# A nanobody against bacterial thioredoxin

The binder covers a patch of bacterial thioredoxin formed by two helical stretches and the edge of a neighbouring strand, where hydrophobic side chains lie among charged ones. Every structure and binding effect described here is computed, and none has been measured.

Target sequence: MVLKFTDANFEDEVINSDMPVLVDFWAEWCGPCRMIAPIIERLAIDYLGQVKVGKLNVDENRETAIALGIMSIPTVMIFKDGKVLDTIIGYQPENVFREKIEKALKK

Starting nanobody: QVQLVESGGGLVQAGGSLRLSCAASGSIASYYTLGWYRQAPGKQRELVAAIFRGGSTVYADSVKGRFTLSRDNAKNTVYLQMNSLKPEDTAVYYCNVYGERDYWGQGTQVTVSS

Computed backbone of the complex, before any changes:
Amino acid sequence: MVLKFTDANFEDEVINSDMPVLVDFWAEWCGPCRMIAPIIERLAIDYLGQVKVGKLNVDENRETAIALGIMSIPTVMIFKDGKVLDTIIGYQPENVFREKIEKALKK
Amino acid sequence: QVQLVESGGGLVQAGGSLRLSCAASGSIASYYTLGWYRQAPGKQRELVAAIFRGGSTVYADSVKGRFTLSRDNAKNTVYLQMNSLKPEDTAVYYCNVYGERDYWGQGTQVTVSS
Repeated sequence: MVLKFTDANFEDEVINSDMPVLVDFWAEWCGPCRMIAPIIERLAIDYLGQVKVGKLNVDENRETAIALGIMSIPTVMIFKDGKVLDTIIGYQPENVFREKIEKALKK
Repeated sequence: QVQLVESGGGLVQAGGSLRLSCAASGSIASYYTLGWYRQAPGKQRELVAAIFRGGSTVYADSVKGRFTLSRDNAKNTVYLQMNSLKPEDTAVYYCNVYGERDYWGQGTQVTVSS
């Protein structure tokens, strides 16, 4: 299940999370964001219990978008232990996301 | 109206330290997200470190363990302590405060020589 992140819950659900978090930054007007949506949904299923997967609408949650320096969408960020491990800008094929997730999970 | 003034940049050798300061006019800036961002020539501006409203901090992976974000409420000032500097840290560093509008400082140049 893809979680909904907002200005109200971002700190608790993402920054302070005990596991890595993948966040999809999107907006209604963003065509390429729709191309990424199925990938994000698949990742949420495949990494359930290992990685939190969610999305944040940048038009509705401007405080977080600005604080993280989101300059364009789609942007996907991976967070772990209070830091941004990776940033993926624009459309990328699914294996790119999986490689970045596996890096974040590296044991 | 919030005005931000950055200071503390300069030229430093690799392995060295600098402390950047961002002085804000009025206390309003302290209640919103505060952050440091940097832009190297030919690159997009990127997050370095930010403090969210609830006090949680986030750092770019590239600066983890080397940079520390802190705040002095009495002086309405945000600091970025930068240790173990590397040439890839060379950039213009900008302070940002977000409230009802976002506010940016003028930027301060940090140059790290090898």

Numbering is sequential along each chain, not an antibody scheme. All mutations are in the binder, and each mutant is built from, and compared with, the best design so far.

## The CDR2 loop

Q: Binder Ser56 hydrogen-bonds to target Glu11 and Asn16 and lies against Ile15. How does predicted binding shift, if at all, with Ser56Pro?

A: It shifts far downward, and no reliable complex emerges. Proline has neither a hydroxyl nor a backbone NH, so it probably cannot maintain serine's hydrogen bonds.

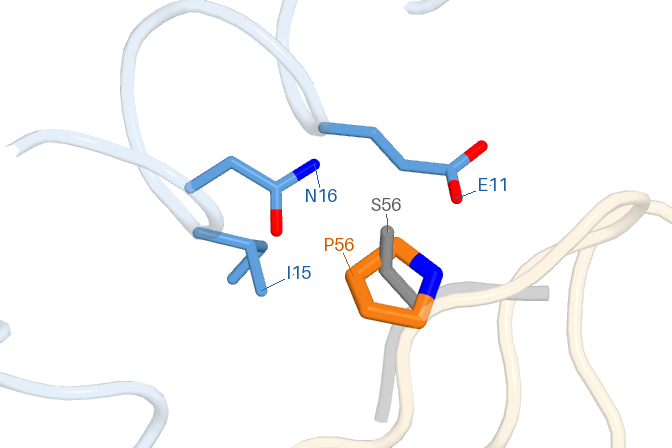
Ser56Pro laid onto the earlier pose near Glu11, Ile15 and Asn16, with the old side chain gray, the new one orange and target residues blue. Only one of the repeated predictions is pictured each time, with dashes for its possible hydrogen bonds; a bond that most other predictions lack is treated as absent in the text.

Q: Thr57 only grazes target Ile15 and Gly82. Is predicted binding better after Thr57Val, or not?

A: Better, yes, and Val57 is carried forward. It remains peripheral, but binder Tyr37 now meets target Gly69, and binder Ala50 meets Ala67. Valine's preference for extended backbone may help settle the binder indirectly.

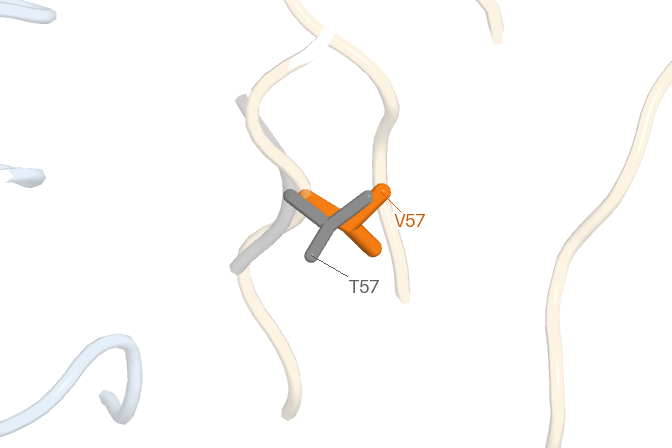
Thr57Val, with no target residue near enough to draw.

Q: Arg53 forms a salt bridge with target Glu63, and the Gly54 backbone bonds to Glu11. With Arg53Lys + Gly54Ser, is the binder expected to hold on any differently?

A: Yes, it is predicted to lose much of its hold. Ser54 bonds to Glu11, but Lys53 forms no salt bridge, and binder Gly55 loses its bond to Glu11. Either mutation could be unsettling the turn.

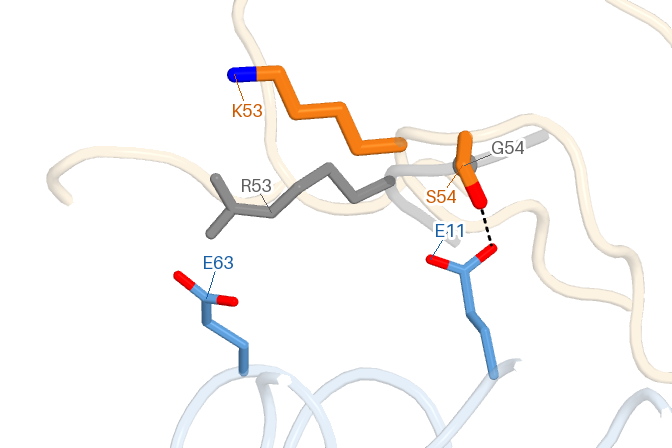
Arg53Lys + Gly54Ser with target Glu11 and Glu63.

Q: In CDR3, Tyr98 rests on target Arg62, Glu63 and Ile66. Does Tyr98Glu improve or worsen predicted binding?

A: It worsens it greatly, leaving no dependable pose. Glutamate removes the ring and brings negative charge near target Glu63, a plausible source of repulsion.

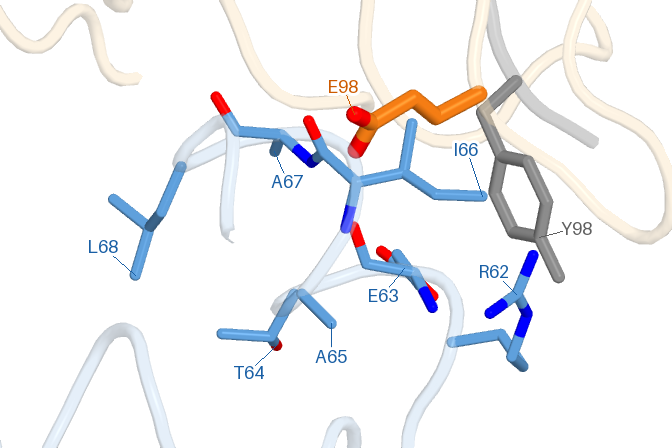
Tyr98Glu laid onto the earlier pose along target Arg62 to Leu68.

Q: Arg53 pairs with target Glu63, while Asp102 touches Ile66. Which way, if any, does Arg53Lys + Asp102Met move predicted binding?

A: Sharply downward. Met102 still touches Ile66, but Lys53 again misses Glu63, and binder Thr33 and Tyr37 lose packing. The shorter reach of lysine may matter, although it is never tested alone.

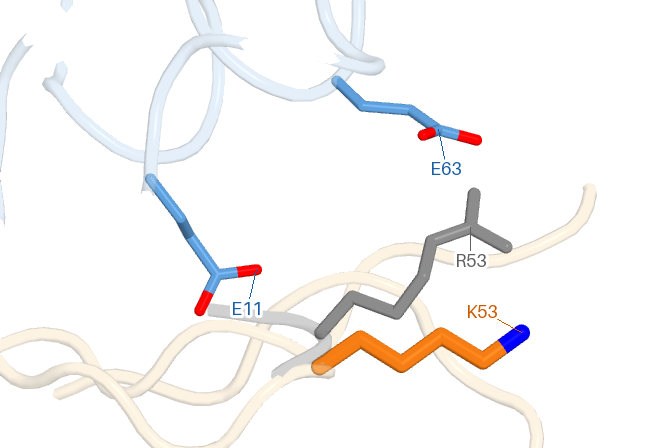
Arg53Lys with target Glu11 and Glu63.

Q: Phe52 nestles among target Phe10, Glu11, Ile15, Thr64, Ala67 and Leu68. Does the modelled binding get better with Phe52Leu?

A: No, it is far worse, with no convincing placement of the binder. Leucine is hydrophobic too, but probably cannot fill this site as the broad, flat ring does.

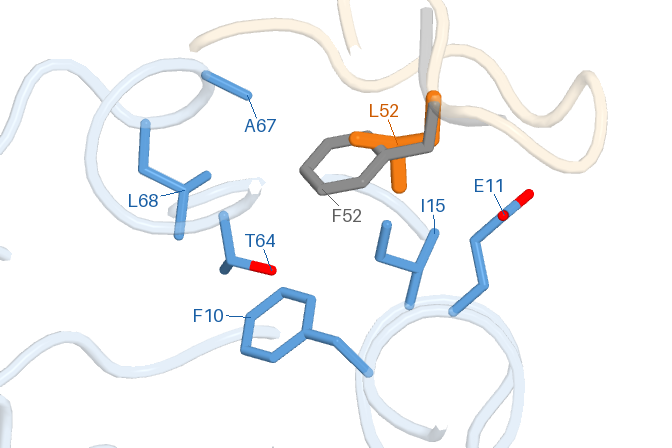
Phe52Leu laid onto the earlier pose among target Phe10, Glu11, Ile15, Thr64, Ala67 and Leu68.

Q: Ser56 bonds to target Glu11 and Asn16, and Tyr59 pairs backbone to backbone with Gly82 and Val84. Does swapping in Ser56Asn + Tyr59Phe change the predicted hold?

A: Yes, it weakens greatly, and the pose becomes uncertain. Phenylalanine could make the same backbone bonds, so the bulkier Asn56 is the likelier, though unproven, cause.

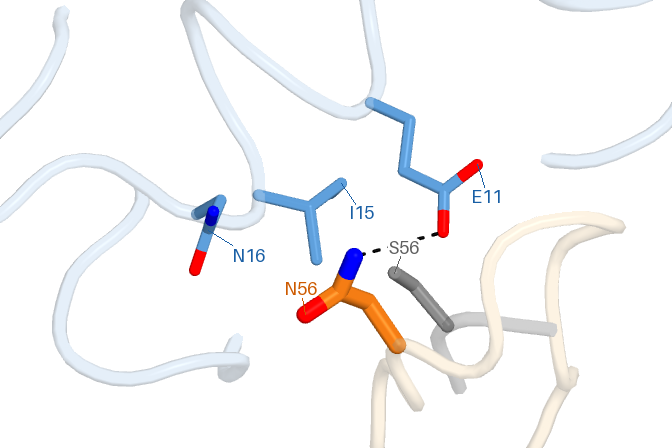
Ser56Asn with target Glu11, Ile15 and Asn16.

Q: Val57 skims target Ile15 and Gly82, and Tyr59 bonds to the backbone of Gly82 and Val84. Is Val57Ile + Tyr59Lys predicted to improve or worsen binding?

A: It improves it, and both mutations join the best design so far. The contacts are unchanged, so they explain neither the gain nor which mutation provides it. Backbone pairing evidently does not need a ring at position 59.

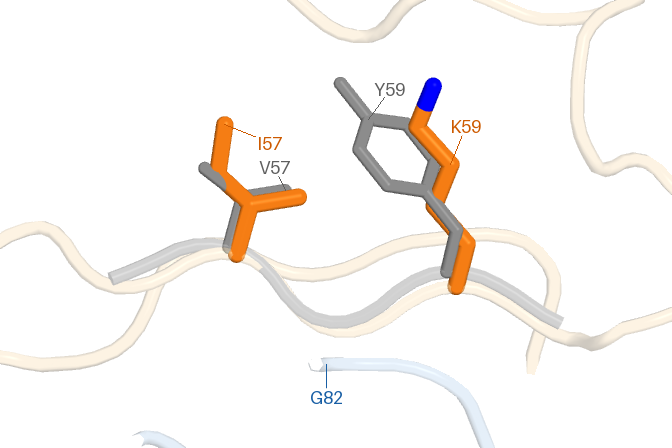
Val57Ile + Tyr59Lys beside target Gly82.

## The helix from Glu63 to Leu68

Q: Asn96 brushes target Ile66, and Asp102 lies against it. How does computed binding shift with Asn96Gln + Asp102Leu?

A: It shifts downward. Both positions keep their contacts, while binder Thr33 loses target Glu63 and binder Tyr37 loses Gly69. The larger side chains may nudge the binder out of position.

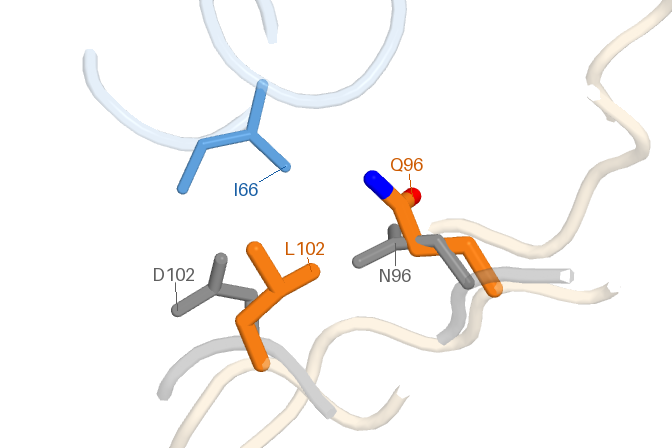
Asn96Gln + Asp102Leu with target Ile66.

Q: Phe52 fills the patch around target Ile15 and Leu68, and Arg53 pairs with Glu63. Is predicted binding better after Phe52Leu + Arg53Ser, or not?

A: It is much worse, and no trustworthy pose is found. Leu52 already does this on its own, so the cost of Ser53 cannot be judged.

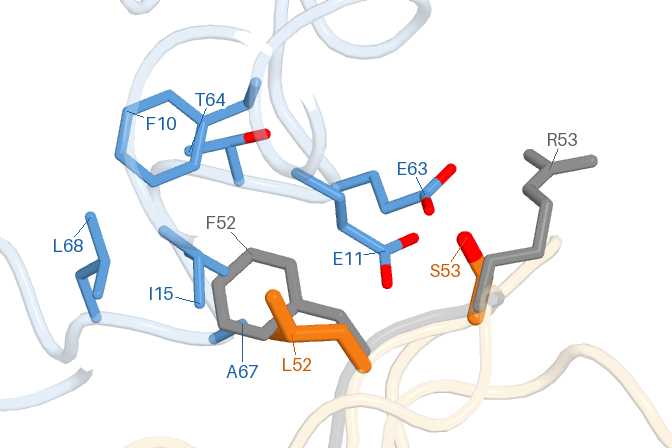
Phe52Leu + Arg53Ser laid onto the earlier pose near target Phe10, Ile15, Glu63 and Leu68.

Q: Asp102 contacts target Ile66. With Asp102Tyr, does the modelled binder hold on any differently?

A: Yes, its predicted hold drops steeply. Tyr102 still touches Ile66, and the contacts offer no explanation. The ring may be too bulky here, even beside a hydrophobic partner.

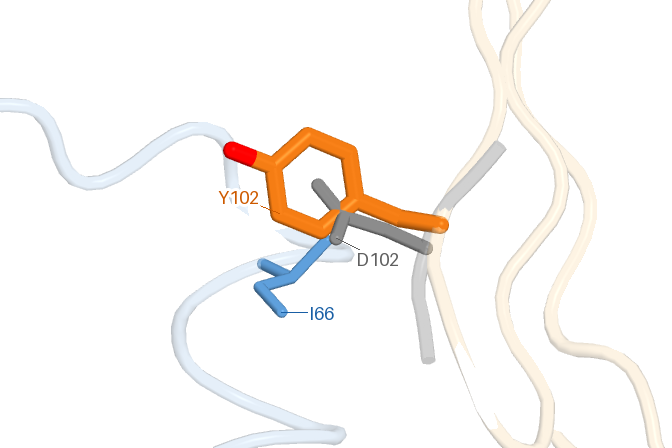
Asp102Tyr with target Ile66.

Q: Tyr32 in CDR1 leans on target Glu63, and Asp102 on Ile66. Does Tyr32Asp + Asp102Pro help or hurt predicted binding?

A: It hurts. Pro102 keeps the Ile66 contact, but Asp32 puts negative charge next to Glu63, and binder Phe52 loses target Thr64 and Leu68. Repulsion is a likely contributor, and proline may also constrain CDR3.

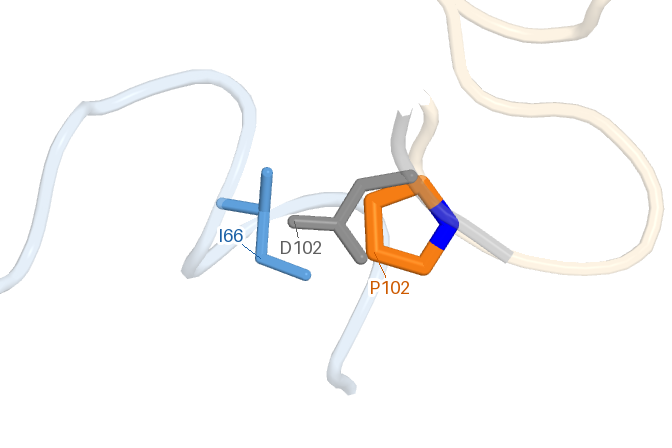
Asp102Pro with target Ile66.

## The surface around Glu11 and Ile15

Q: Phe52 covers target Phe10, Ile15 and their neighbours, and the Gly54 backbone bonds to Glu11. What shift in binding, if any, is predicted for Phe52Val + Gly54Tyr?

A: A large downward one, without a credible complex. Valine probably underfills the patch, while tyrosine may strain a turn suited to glycine. Their effects cannot be separated.

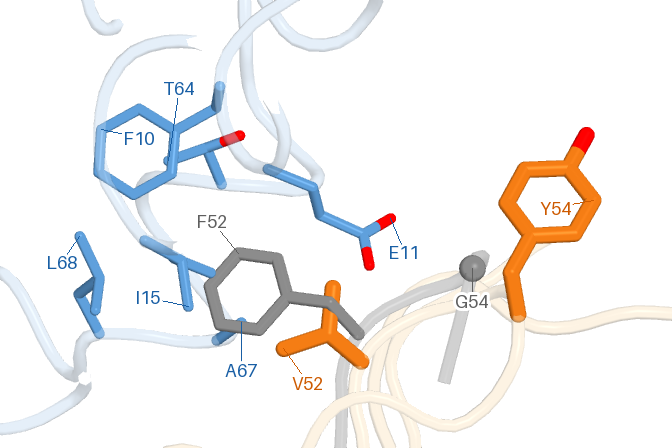
Phe52Val + Gly54Tyr laid onto the earlier pose near target Phe10, Glu11, Ile15 and Leu68.

Q: Ser56 bonds to target Glu11 and Asn16, and Val58 sits against Ile15. Is binding expected to be better after Ser56Asp + Val58His?

A: No, it is predicted to be far worse, and the binder finds no clear placement. Aspartate would face the like charge of Glu11, and histidine would bring polar bulk to a hydrophobic contact. Either could be responsible.

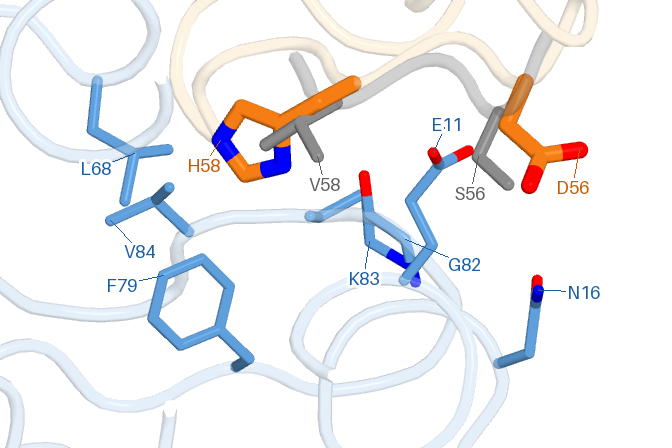
Ser56Asp + Val58His laid onto the earlier pose near target Glu11, Asn16, Leu68, Phe79 and Lys83.

Q: Arg53 reaches target Glu63, while Ser56 engages Glu11, Ile15 and Asn16. If we swap in Arg53Asn + Ser56Thr, does the predicted hold change?

A: Yes, much of it is lost, along with any dependable pose. Asparagine cannot form the salt bridge. Threonine keeps a hydroxyl, but its extra methyl may crowd the site, so both mutations are suspects.

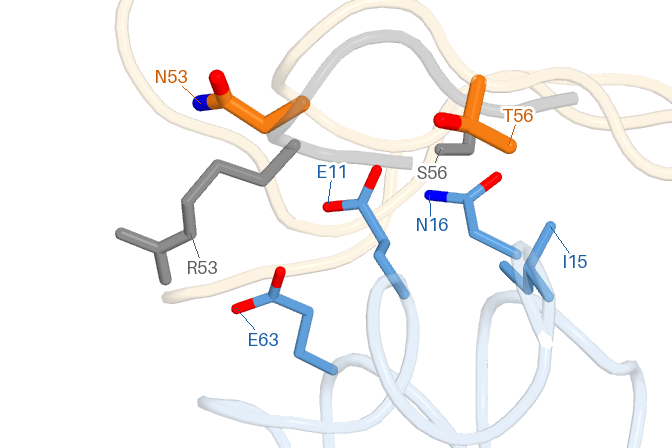
Arg53Asn + Ser56Thr laid onto the earlier pose with target Glu11, Ile15, Asn16 and Glu63.

Q: Phe52 occupies the patch between target Phe10 and Leu68, and Lys59 pairs with the backbone of Gly82 and Val84. Does Phe52Trp + Lys59Tyr improve or worsen computed binding?

A: It worsens it greatly. Tyr59 keeps the backbone bonds and Trp52 most of the packing, but binder Arg53 loses its bridge to target Glu63, and binder Tyr37 its bond to Ile66. Earlier designs accommodate Tyr59, which points toward the oversized Trp52.

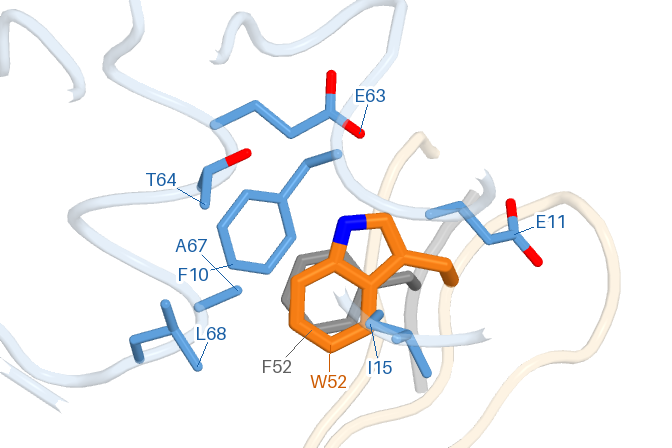
Phe52Trp among target Phe10, Glu11, Ile15, Glu63, Thr64, Ala67 and Leu68.

Q: Thr33 touches target Glu63 and Ala67, and Phe52 shares Ala67 while also covering Phe10 and Ile15. How does predicted binding respond to Thr33Gln + Phe52Tyr?

A: It falls a long way, and no reliable pose remains. Tyrosine may bury a hydroxyl in a mostly nonpolar site, or the longer glutamine may crowd the helix.

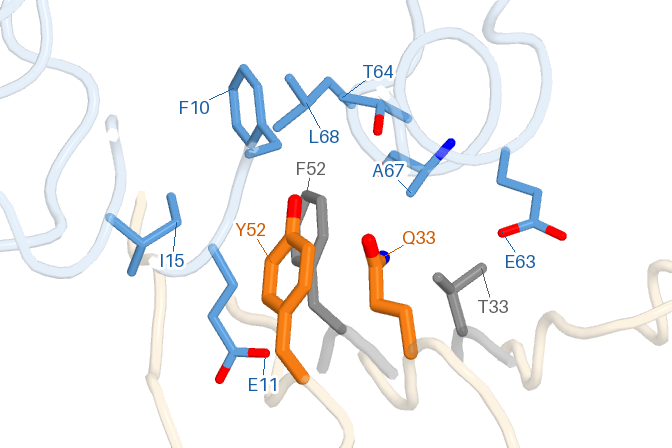
Thr33Gln + Phe52Tyr near target Phe10, Ile15, Glu63, Ala67 and Leu68.

## CDR3 beside Glu63 and Ile66

Q: Tyr98 lies across target Arg62, Glu63 and Ile66, and Asp102 also meets Ile66. Is predicted binding better after Tyr98Asn + Asp102Ser, or not?

A: Better, yes, and both mutations are carried forward. Both residues touch Ile66, and Asn98 bonds to the Glu63 backbone. Binder Tyr32 gains hydrogen bonds to target Thr64 and the Asp7 backbone, although binder Thr33 and Tyr37 give up some contacts. Smaller, neutral side chains may let the loops settle more favorably, but neither mutation can take sole credit.

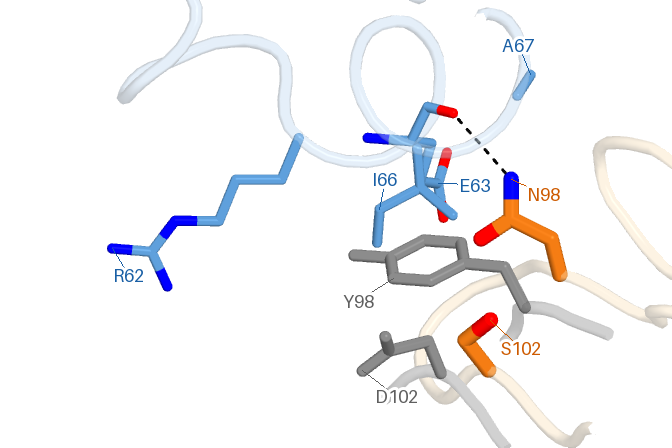
Tyr98Asn + Asp102Ser with target Arg62, Glu63, Ile66 and Ala67.

Q: Asn98 bonds to the backbone of target Glu63 and touches Ile66. With Asn98Arg, is the binder expected to hold on any differently?

A: Yes, the predicted hold is far weaker. Arg98 still touches Ile66, but loses the hydrogen bond and forms no salt bridge with Glu63. Binder Glu100 also loses its backbone bond to that residue. The long side chain probably disrupts the fit despite its complementary charge.

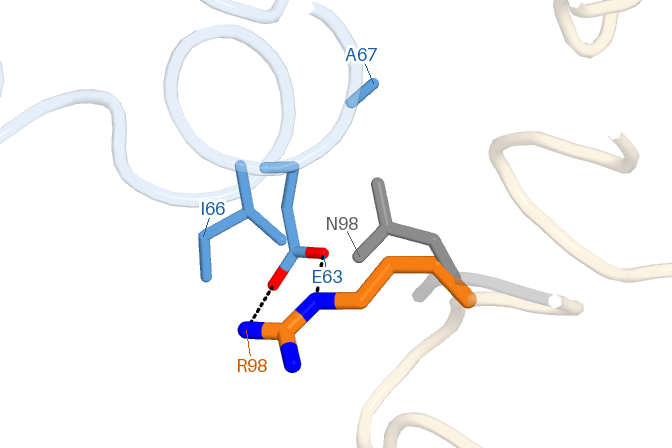
Asn98Arg with target Glu63, Ile66 and Ala67.

## What the target wants from a binder

The best design overall carries Thr57Ile + Tyr59Lys + Tyr98Asn + Asp102Ser. It is predicted to bind far better than the starting nanobody, with a confidently modelled interface.

Its sequence: QVQLVESGGGLVQAGGSLRLSCAASGSIASYYTLGWYRQAPGKQRELVAAIFRGGSIVKADSVKGRFTLSRDNAKNTVYLQMNSLKPEDTAVYYCNVNGERSYWGQGTQVTVSS

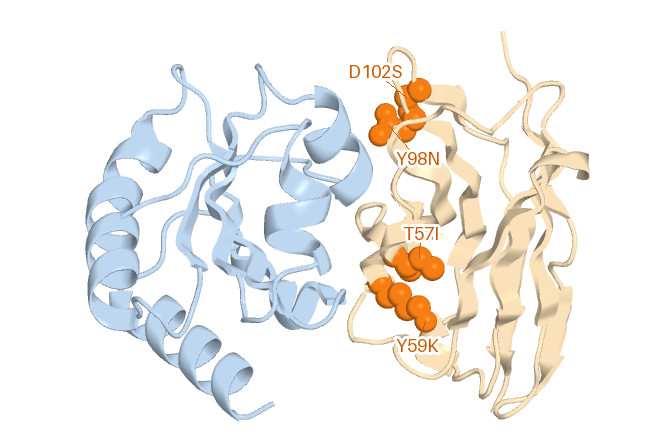
The whole complex, with the target pale blue, the binder pale orange and side chains that differ from the start shown as orange spheres.

The predictions favor keeping the core of CDR2. Binder Phe52 covers target Phe10, Glu11 and Ile15, while Gly54, Gly55 and Ser56 surround Glu11 with hydrogen bonds. Every mutant altering position 52, 54 or 56 fares far worse, though only Phe52Leu and Ser56Pro are tested alone. Retaining Arg53 also looks prudent, although it is only ever changed with a partner and its salt bridge is absent from the best model.

Toward the target's strand, the models favor branched hydrophobic residues at binder positions 57 and 58, with Val58 against target Ile15 and Phe79. Binder Lys59 and Asp61 attach through their backbones, and Asp61 also pairs with target Lys107.

Along the helix bearing target Glu63 and Ile66, they favor Tyr32 and Tyr37 as hydrogen-bonding partners, together with small, neutral, polar residues at binder positions 98 and 102. The changes to avoid are new acidic groups near target Glu11 or Glu63, a long charged side chain at binder position 98, bulk at 102, and any resizing of Phe52.